# A Nanobody Against a BTB Domain-Containing Protein, One Residue at a Time

The target is a BTB domain-containing protein from Cellia, and the binder is a nanobody; residues are numbered sequentially along each chain shown.

Target sequence: MCKGFHSLQRDGQMVDVTIAAGGKIFKAHKLVLSVCSPYFQKIFLEHPSQHPILFMTDVNSHHMAGLLDFMYSGQVNVKYEDLPNFLKVAEALQVKGLHGEVGSLPVRTRRR

Starting binder sequence: EVQLVESGGGLVQAGGSLRLSCVASGITIEDDFLAWYRQPPGNERDWVATILPIVLAYADSVKGRFTVSRDNAKNTLYLQMNSLEPEDTATYYCWDYDNKIWGQGTLVTVSS

Modelled complex:
Amino acid sequence: MCKGFHSLQRDGQMVDVTIAAGGKIFKAHKLVLSVCSPYFQKIFLEHPSQHPILFMTDVNSHHMAGLLDFMYSGQVNVKYEDLPNFLKVAEALQVKGLHGEVGSLPVRTRRR
Amino acid sequence: EVQLVESGGGLVQAGGSLRLSCVASGITIEDDFLAWYRQPPGNERDWVATILPIVLAYADSVKGRFTVSRDNAKNTLYLQMNSLEPEDTATYYCWDYDNKIWGQGTLVTVSS
């Protein structure tokens, strides 16, 4: 992933999709989501809209933020006790690189 | 046989509301990739809204005014349309991406 995409996403620049999850609003790039998730790709290719608005019905804001961090940077930090729920959401959204056995995933757990 | 049948269209004054229904038979729609499209007079068919298991997606033109939902017990897809404008005048179709089937359409006319 080109290094600059995450900076643009954090600054809300050139964004073309709005995602509502768990009472928070995220803005992102359709291209990045489409490359990282066949689920999102299907939505954007089948519905050519300039700026679609997506409402996530069973995704809390922490999980959505973590998935966006992973899609843009290739890494995410997740609390150990939350990891099973995080991976369930990643699987439902078909996020590439986040399915398989827990011990083999590119996910860093925090134990503190 | 798989069928989608729309109903609930009609004539309504600007600012009014309508609820469209799309009843499916021959399939269970709970997990299906379902959408509403509309075709304004003399124009191409435009995407309006989509429902998937964990995502509701909307075109920017209907943001905050339209709500898509489904009732699994009645095998029915709904489109709640509020704050209708003359530009919303169109034939509304439901579409099942998984089964590749269109409904027959229901006409909505919004008078000023």

Every structure and score below came from a structure prediction model, and no experiment has confirmed any of them.

## 1. p.Phe33Trp

The first variant carried the mutation p.Phe33Trp in CDR1, and its predicted score was far above that of the starting design, so it became the current lead. Phe33 had packed on the target's Lys42, Ile43 and His47. Trp33 kept those contacts, added Glu46 and formed a hydrogen bond to His47. The binder's Asp98 lost its salt bridge with Lys42. Tryptophan's larger aromatic surface and its ability to hydrogen-bond probably both suited this mixed patch.

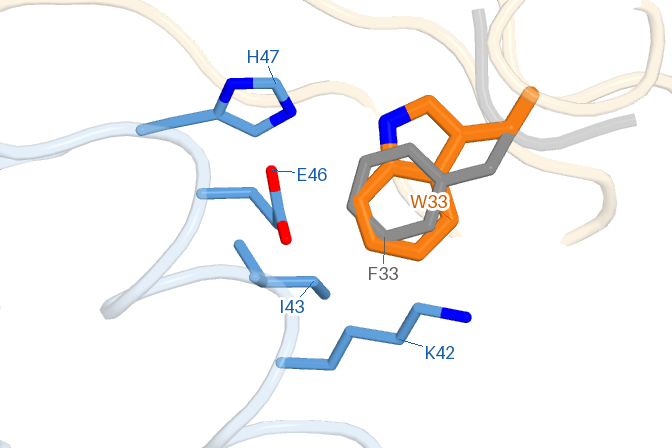
Binder residue 33 changes from Phe (gray) to Trp (orange) beside the target's Lys42, Ile43, Glu46 and His47 (blue). Here and below, any dashes link polar atoms that lie close in one sampled model; the text follows the consensus of the predictions, so the two can differ.

## 2. p.Pro53Arg

Next came p.Pro53Arg, in CDR2. The variant scored far below the current lead, which stayed in place. Pro53 had made a backbone hydrogen bond to the target's Thr57. That bond disappeared, while the Arg53 side chain packed on Tyr39 and hydrogen-bonded to the backbone of Ala92. Trp33 also lost its packing on Ile43. A long, charged side chain was probably a poor trade here, despite its new contacts.

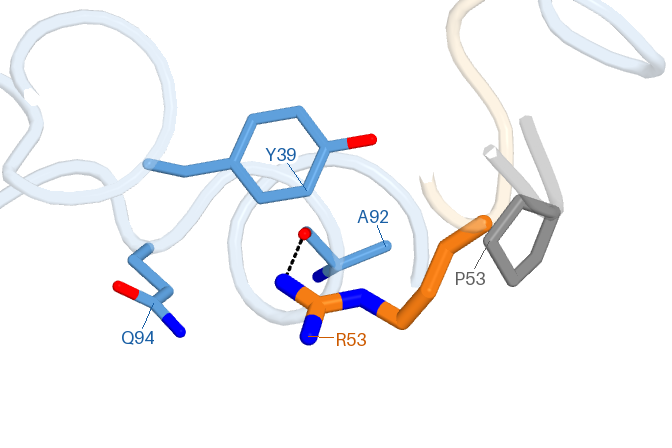
Binder residue 53 changes from Pro to Arg near the target's Tyr39, Ala92 and Gln94.

## 3. p.Val55Ile

With p.Val55Ile, also in CDR2, the predicted score was level with the current lead, and the mutation was not carried forward. Ile55 packed on the target's Tyr39, Leu54 and Met56, just as Val55 had. The neighboring Leu56 of the binder lost its packing on Phe55. One more carbon on an already greasy side chain seems to have changed little.

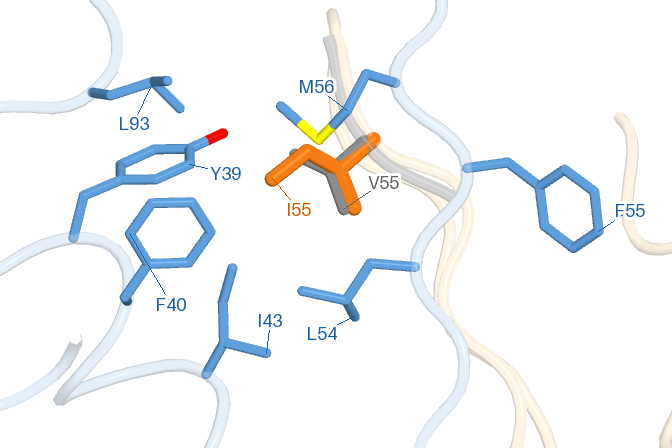
Binder residue 55 changes from Val to Ile among the target's Tyr39, Phe40, Ile43, Leu54, Phe55, Met56 and Leu93.

## 4. p.Ile54Ala

The mutation p.Ile54Ala shortened a CDR2 side chain, and the variant fell far below the current lead, which was kept. Ile54 had packed on the target's Ala92 and Leu93. Ala54 lost that packing but retained the backbone hydrogen bonds to Thr57. Elsewhere, Trp33 lost its hydrogen bond to His47. The likeliest reason for the drop is the missing hydrophobic bulk.

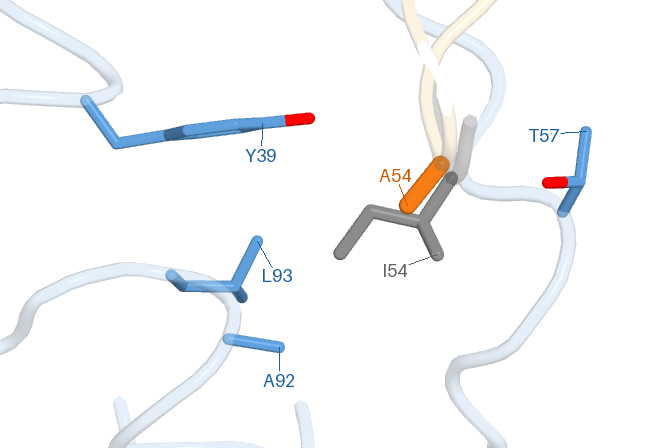
Binder residue 54 changes from Ile to Ala near the target's Tyr39, Thr57, Ala92 and Leu93.

## 5. p.Tyr97Trp

In CDR3, p.Tyr97Trp exchanged one aromatic residue for a larger one. Its score came out below the current lead, so Tyr97 remained. Both side chains packed on the target's Glu46, and Trp97 added a hydrogen bond to His47. At the same time, Trp33 lost its own hydrogen bond to His47, and Pro53 lost its backbone bond to Thr57. The larger ring may have gained one contact at the expense of others.

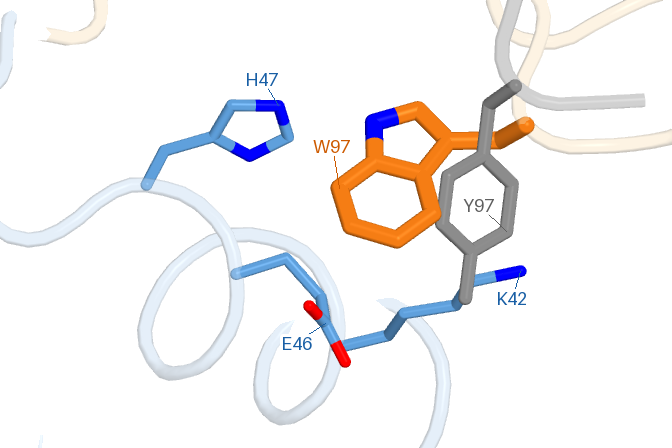
Binder residue 97 changes from Tyr to Trp beside the target's Lys42, Glu46 and His47.

## 6. p.Val55Phe

The variant p.Val55Phe returned to position 55 with an aromatic ring. It scored far below the current lead and was set aside. Val55 had packed on the target's Tyr39, Leu54 and Met56, but the model placed Phe55 too uncertainly for its contacts to be read. The ring may simply have been too bulky for this site, though no contacts are available to support that.

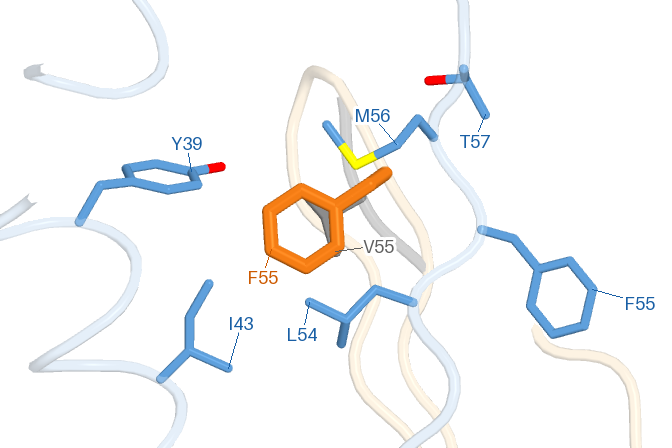
Binder residue 55 changes from Val to Phe near the target's Tyr39, Ile43, Leu54, Phe55, Met56 and Thr57.

## 7. p.Leu56Thr

Replacing a greasy CDR2 residue with a polar one, p.Leu56Thr scored about level with the current lead, which was left unchanged. The backbone-to-backbone hydrogen bond with the target's Phe55 survived, but the side chain's packing on Phe55 did not. Pro53 and Ile54 each lost a backbone hydrogen bond to Thr57, while the binder's Ala57 began to pack on Leu54. Polarity was apparently tolerated here, and the contacts do not fully show why.

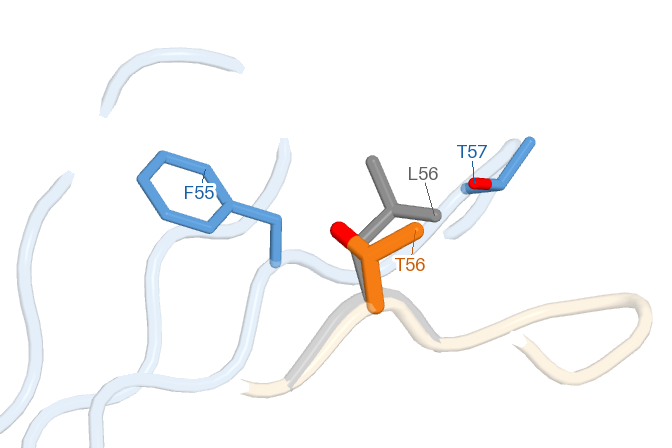
Binder residue 56 changes from Leu to Thr beside the target's Phe55 and Thr57.

## 8. p.Pro53Ala

Position 53 changed again with p.Pro53Ala. Once more the variant landed far below the current lead, and Pro53 stayed. The backbone hydrogen bond to the target's Thr57 was lost, leaving Ala53 with only slight contact with Tyr39 and Thr57. Trp33 lost its packing on Ile43, as it had with Arg53. Since small and large replacements both fared badly, proline's own rigid shape may matter here.

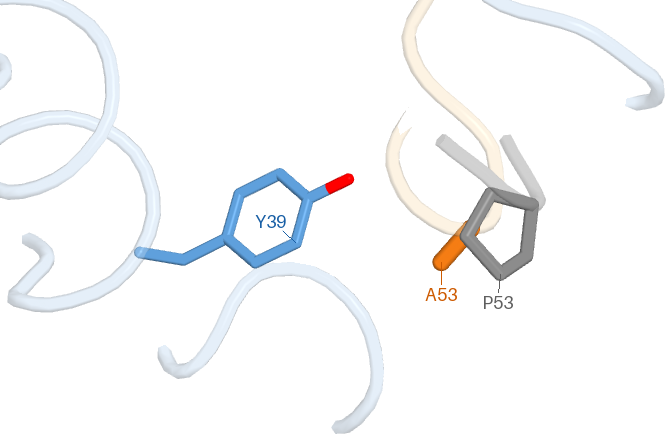
Binder residue 53 changes from Pro to Ala near the target's Tyr39.

## 9. p.Leu56Gly

The mutation p.Leu56Gly removed the side chain at position 56 altogether. Far below the current lead in predicted score, it was not adopted. The backbone pairing with the target's Phe55 persisted, but the packing on that residue was gone. Trp33 also lost its hydrogen bond to His47, and Pro53 its backbone bond to Thr57. Some side-chain bulk is probably needed here, which threonine supplied and glycine could not.

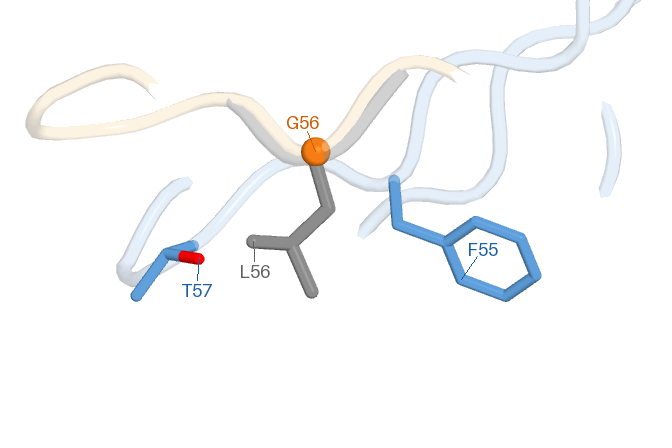
Binder residue 56 changes from Leu to Gly beside the target's Phe55 and Thr57.

## 10. p.Thr50Tyr

At position 50 in CDR2, p.Thr50Tyr introduced a large aromatic side chain. The variant scored below the current lead, so Thr50 was retained. Thr50 had packed on the target's His47 and hydrogen-bonded to it; Tyr50 only packed. Both Trp33 and Trp47 of the binder lost their hydrogen bonds to His47, although Asp98 regained its salt bridge with Lys42. The added bulk probably crowded the area around His47.

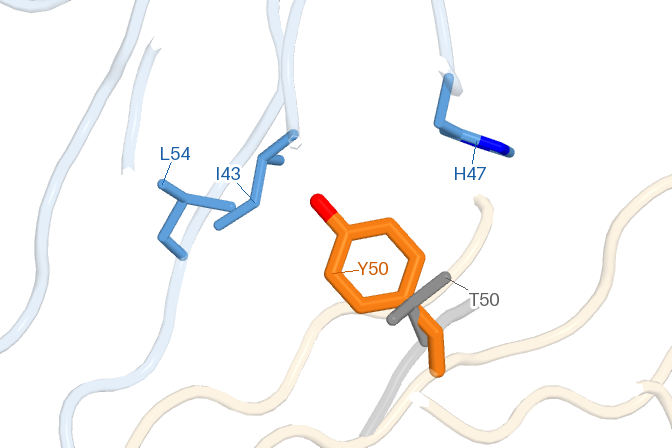
Binder residue 50 changes from Thr to Tyr near the target's Ile43, His47 and Leu54.

## 11. p.Leu56Ala

A third mutation at position 56, p.Leu56Ala, scored below the current lead and went no further. Ala56 kept the backbone pairing with the target's Phe55 but lost the side-chain packing. Trp33 lost its contacts with Glu46 and His47, while Ile54 gained packing on Tyr39. Alanine's small size is the likely weakness, in keeping with the result for glycine.

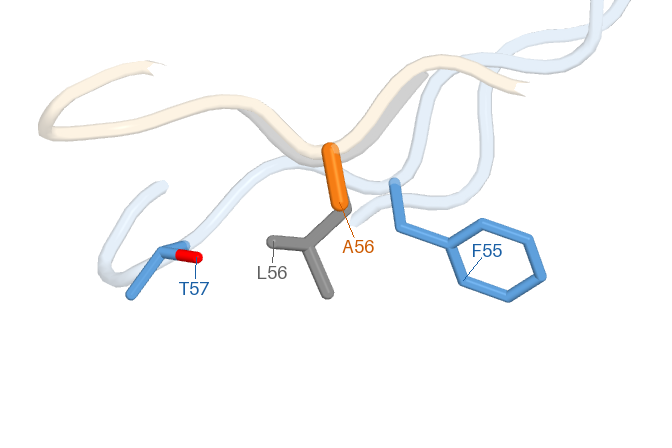
Binder residue 56 changes from Leu to Ala beside the target's Phe55 and Thr57.

## 12. p.Val55Leu

For p.Val55Leu, the predicted score rose above the current lead, and the variant took its place. Val55 had packed on the target's Tyr39, Leu54 and Met56. Leu55 packed on Ile43 and Met56 instead, while the adjacent Ile54 picked up Tyr39. Leucine is as greasy as isoleucine but differs in shape, which may have let it reach Ile43.

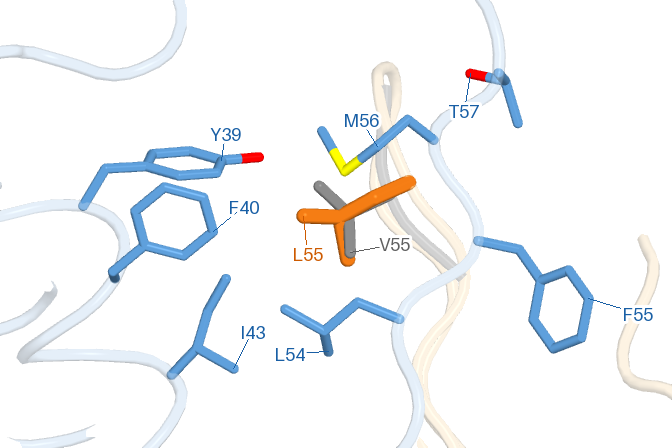
Binder residue 55 changes from Val to Leu among the target's Tyr39, Phe40, Ile43, Leu54, Phe55, Met56 and Thr57.

## 13. p.Trp33Phe

The variant p.Trp33Phe restored the original CDR1 residue while keeping Leu55. It dropped far below the current lead, which retained Trp33. That tryptophan had packed on the target's Lys42, Ile43, Glu46 and His47 and hydrogen-bonded to His47. Phe33 was not placed reliably enough to compare. Its smaller ring, which cannot form that hydrogen bond, is a plausible cause.

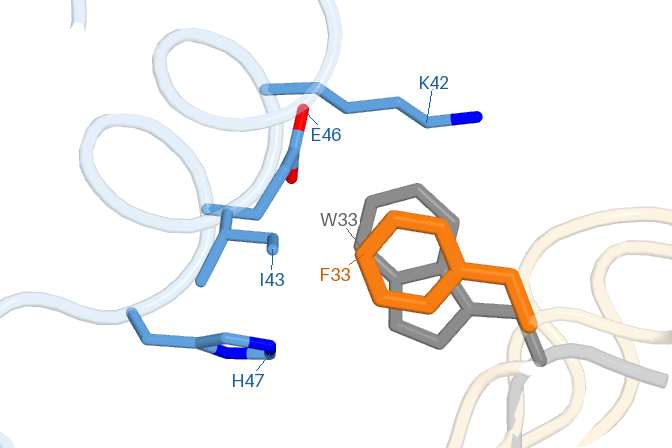
Binder residue 33 changes from Trp to Phe beside the target's Lys42, Ile43, Glu46 and His47.

## 14. p.Ile54His

A polar ring entered CDR2 with p.Ile54His, which scored below the current lead and was declined. Ile54 had packed on the target's Tyr39, Val59 and Leu93. His54 packed on Ala92 and gained a hydrogen bond to Asp58, with the backbone bonds to Thr57 intact. The new polar contact probably did not repay the lost hydrophobic packing.

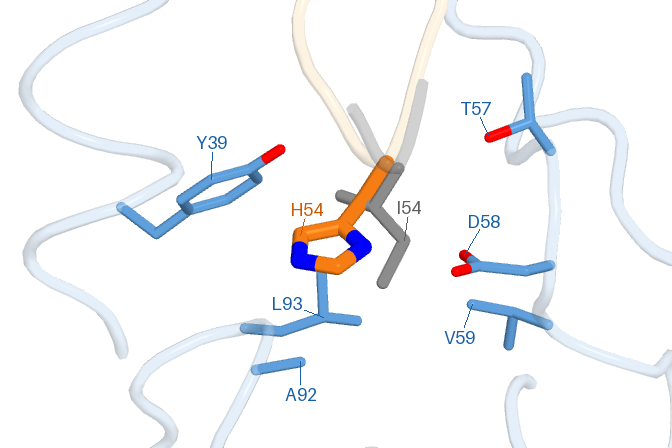
Binder residue 54 changes from Ile to His near the target's Tyr39, Thr57, Asp58, Val59, Ala92 and Leu93.

## 15. p.Ala57Pro

The mutation p.Ala57Pro, near the end of CDR2, put the variant far below the current lead, so Ala57 stayed. Ala57 had made only slight contact with the target's Ile53 and Leu54, and Pro57 had no reliably modelled contacts. Proline's rigidity may have disturbed the loop, but the contacts cannot confirm it.

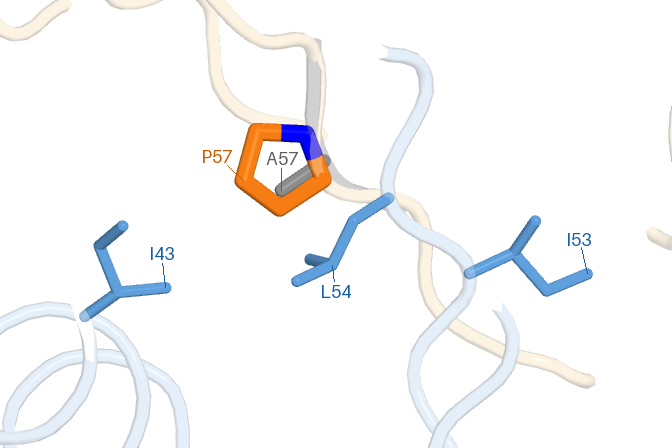
Binder residue 57 changes from Ala to Pro near the target's Ile43, Ile53 and Leu54.

## 16. p.Leu52Phe

Another CDR2 mutation, p.Leu52Phe, scored far below the current lead, and Leu52 was kept. Phe52 still packed on the target's Ile43 and added His47. However, Trp33 and Trp47 both lost their hydrogen bonds to His47, and Trp33 shifted its packing from Glu46 to Tyr39. The bulkier ring probably disturbed these neighboring tryptophans.

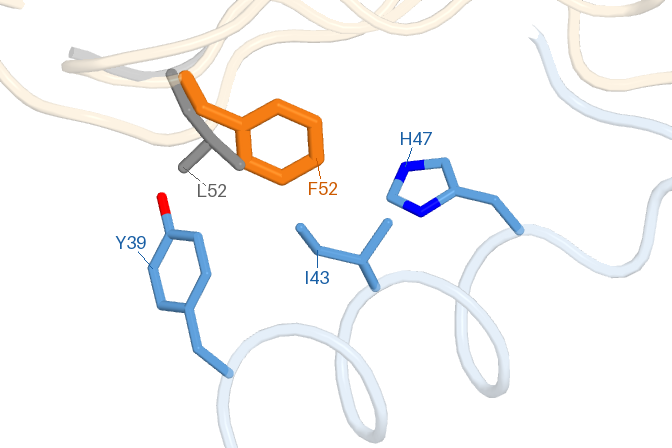
Binder residue 52 changes from Leu to Phe near the target's Tyr39, Ile43 and His47.

## 17. p.Thr50Ala

Finally, p.Thr50Ala trimmed position 50. This variant scored above the current lead and replaced it. Thr50's hydrogen bond to the target's His47 was lost, but Ala50 still packed there, and the binder's Tyr37 gained packing on the same histidine. A smaller side chain probably eased the crowding around His47.

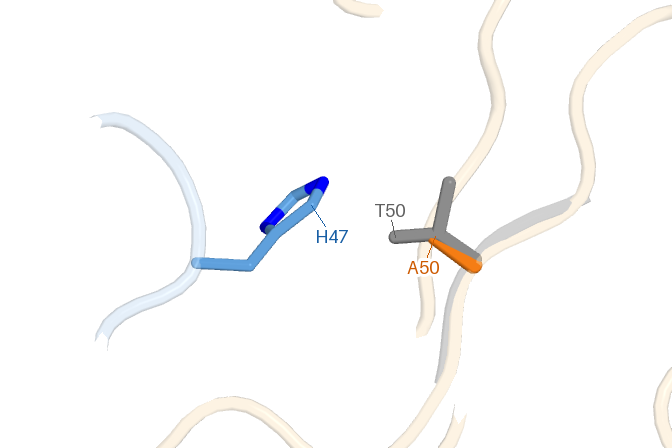
Binder residue 50 changes from Thr to Ala beside the target's His47.

## The final design

The overall best combined p.Phe33Trp, p.Val55Leu and p.Thr50Ala, and its predicted score was far above that of the starting design.

Final binder sequence: EVQLVESGGGLVQAGGSLRLSCVASGITIEDDWLAWYRQPPGNERDWVAAILPILLAYADSVKGRFTVSRDNAKNTLYLQMNSLEPEDTATYYCWDYDNKIWGQGTLVTVSS

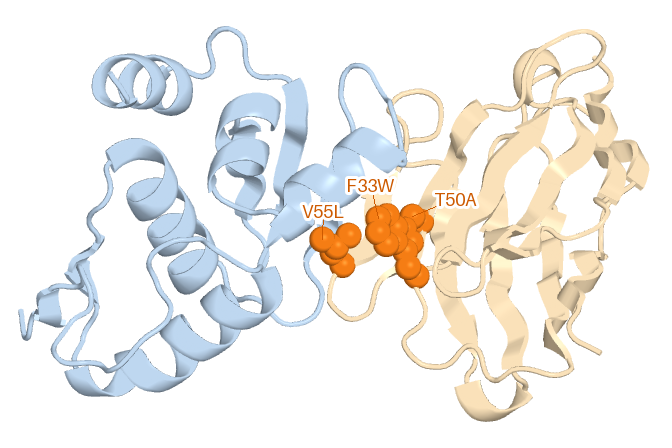
The whole final complex shows the target in pale blue and the binder in pale orange, with the side chains that differ from the start as orange spheres.

## What this target wants from a binder

The predictions favored a large aromatic residue at binder position 33 that could both pack and hydrogen-bond around the target's Lys42, Ile43, Glu46 and His47. Tryptophan outscored phenylalanine in two backgrounds. Around His47, the neighbors needed to leave room: at position 50, alanine did better than threonine, and tyrosine did worse. Tyr37 and Trp47 also contacted His47, but neither was varied.

In CDR2, position 54 favored a bulky hydrophobic side chain against Tyr39, Ala92 and Leu93; alanine and histidine both lowered the score. Position 55 favored a medium-sized aliphatic residue, with leucine ahead of valine and isoleucine, and phenylalanine far behind. Leu52 was preferred to phenylalanine, and Tyr97 in CDR3 to tryptophan. Position 56 accepted leucine or threonine but not the smaller alanine or glycine. Pro53 was best left alone, and proline was best avoided at position 57.

More contacts did not guarantee a better score. Arg53 and Trp97 gained hydrogen bonds yet scored lower, and the salt bridge between Asp98 and Lys42 was absent from the final design. The predictions favored a well-fitted, mostly hydrophobic surface with a few hydrogen bonds centered on His47, and they counseled against extra bulk or charge where the fit was already close.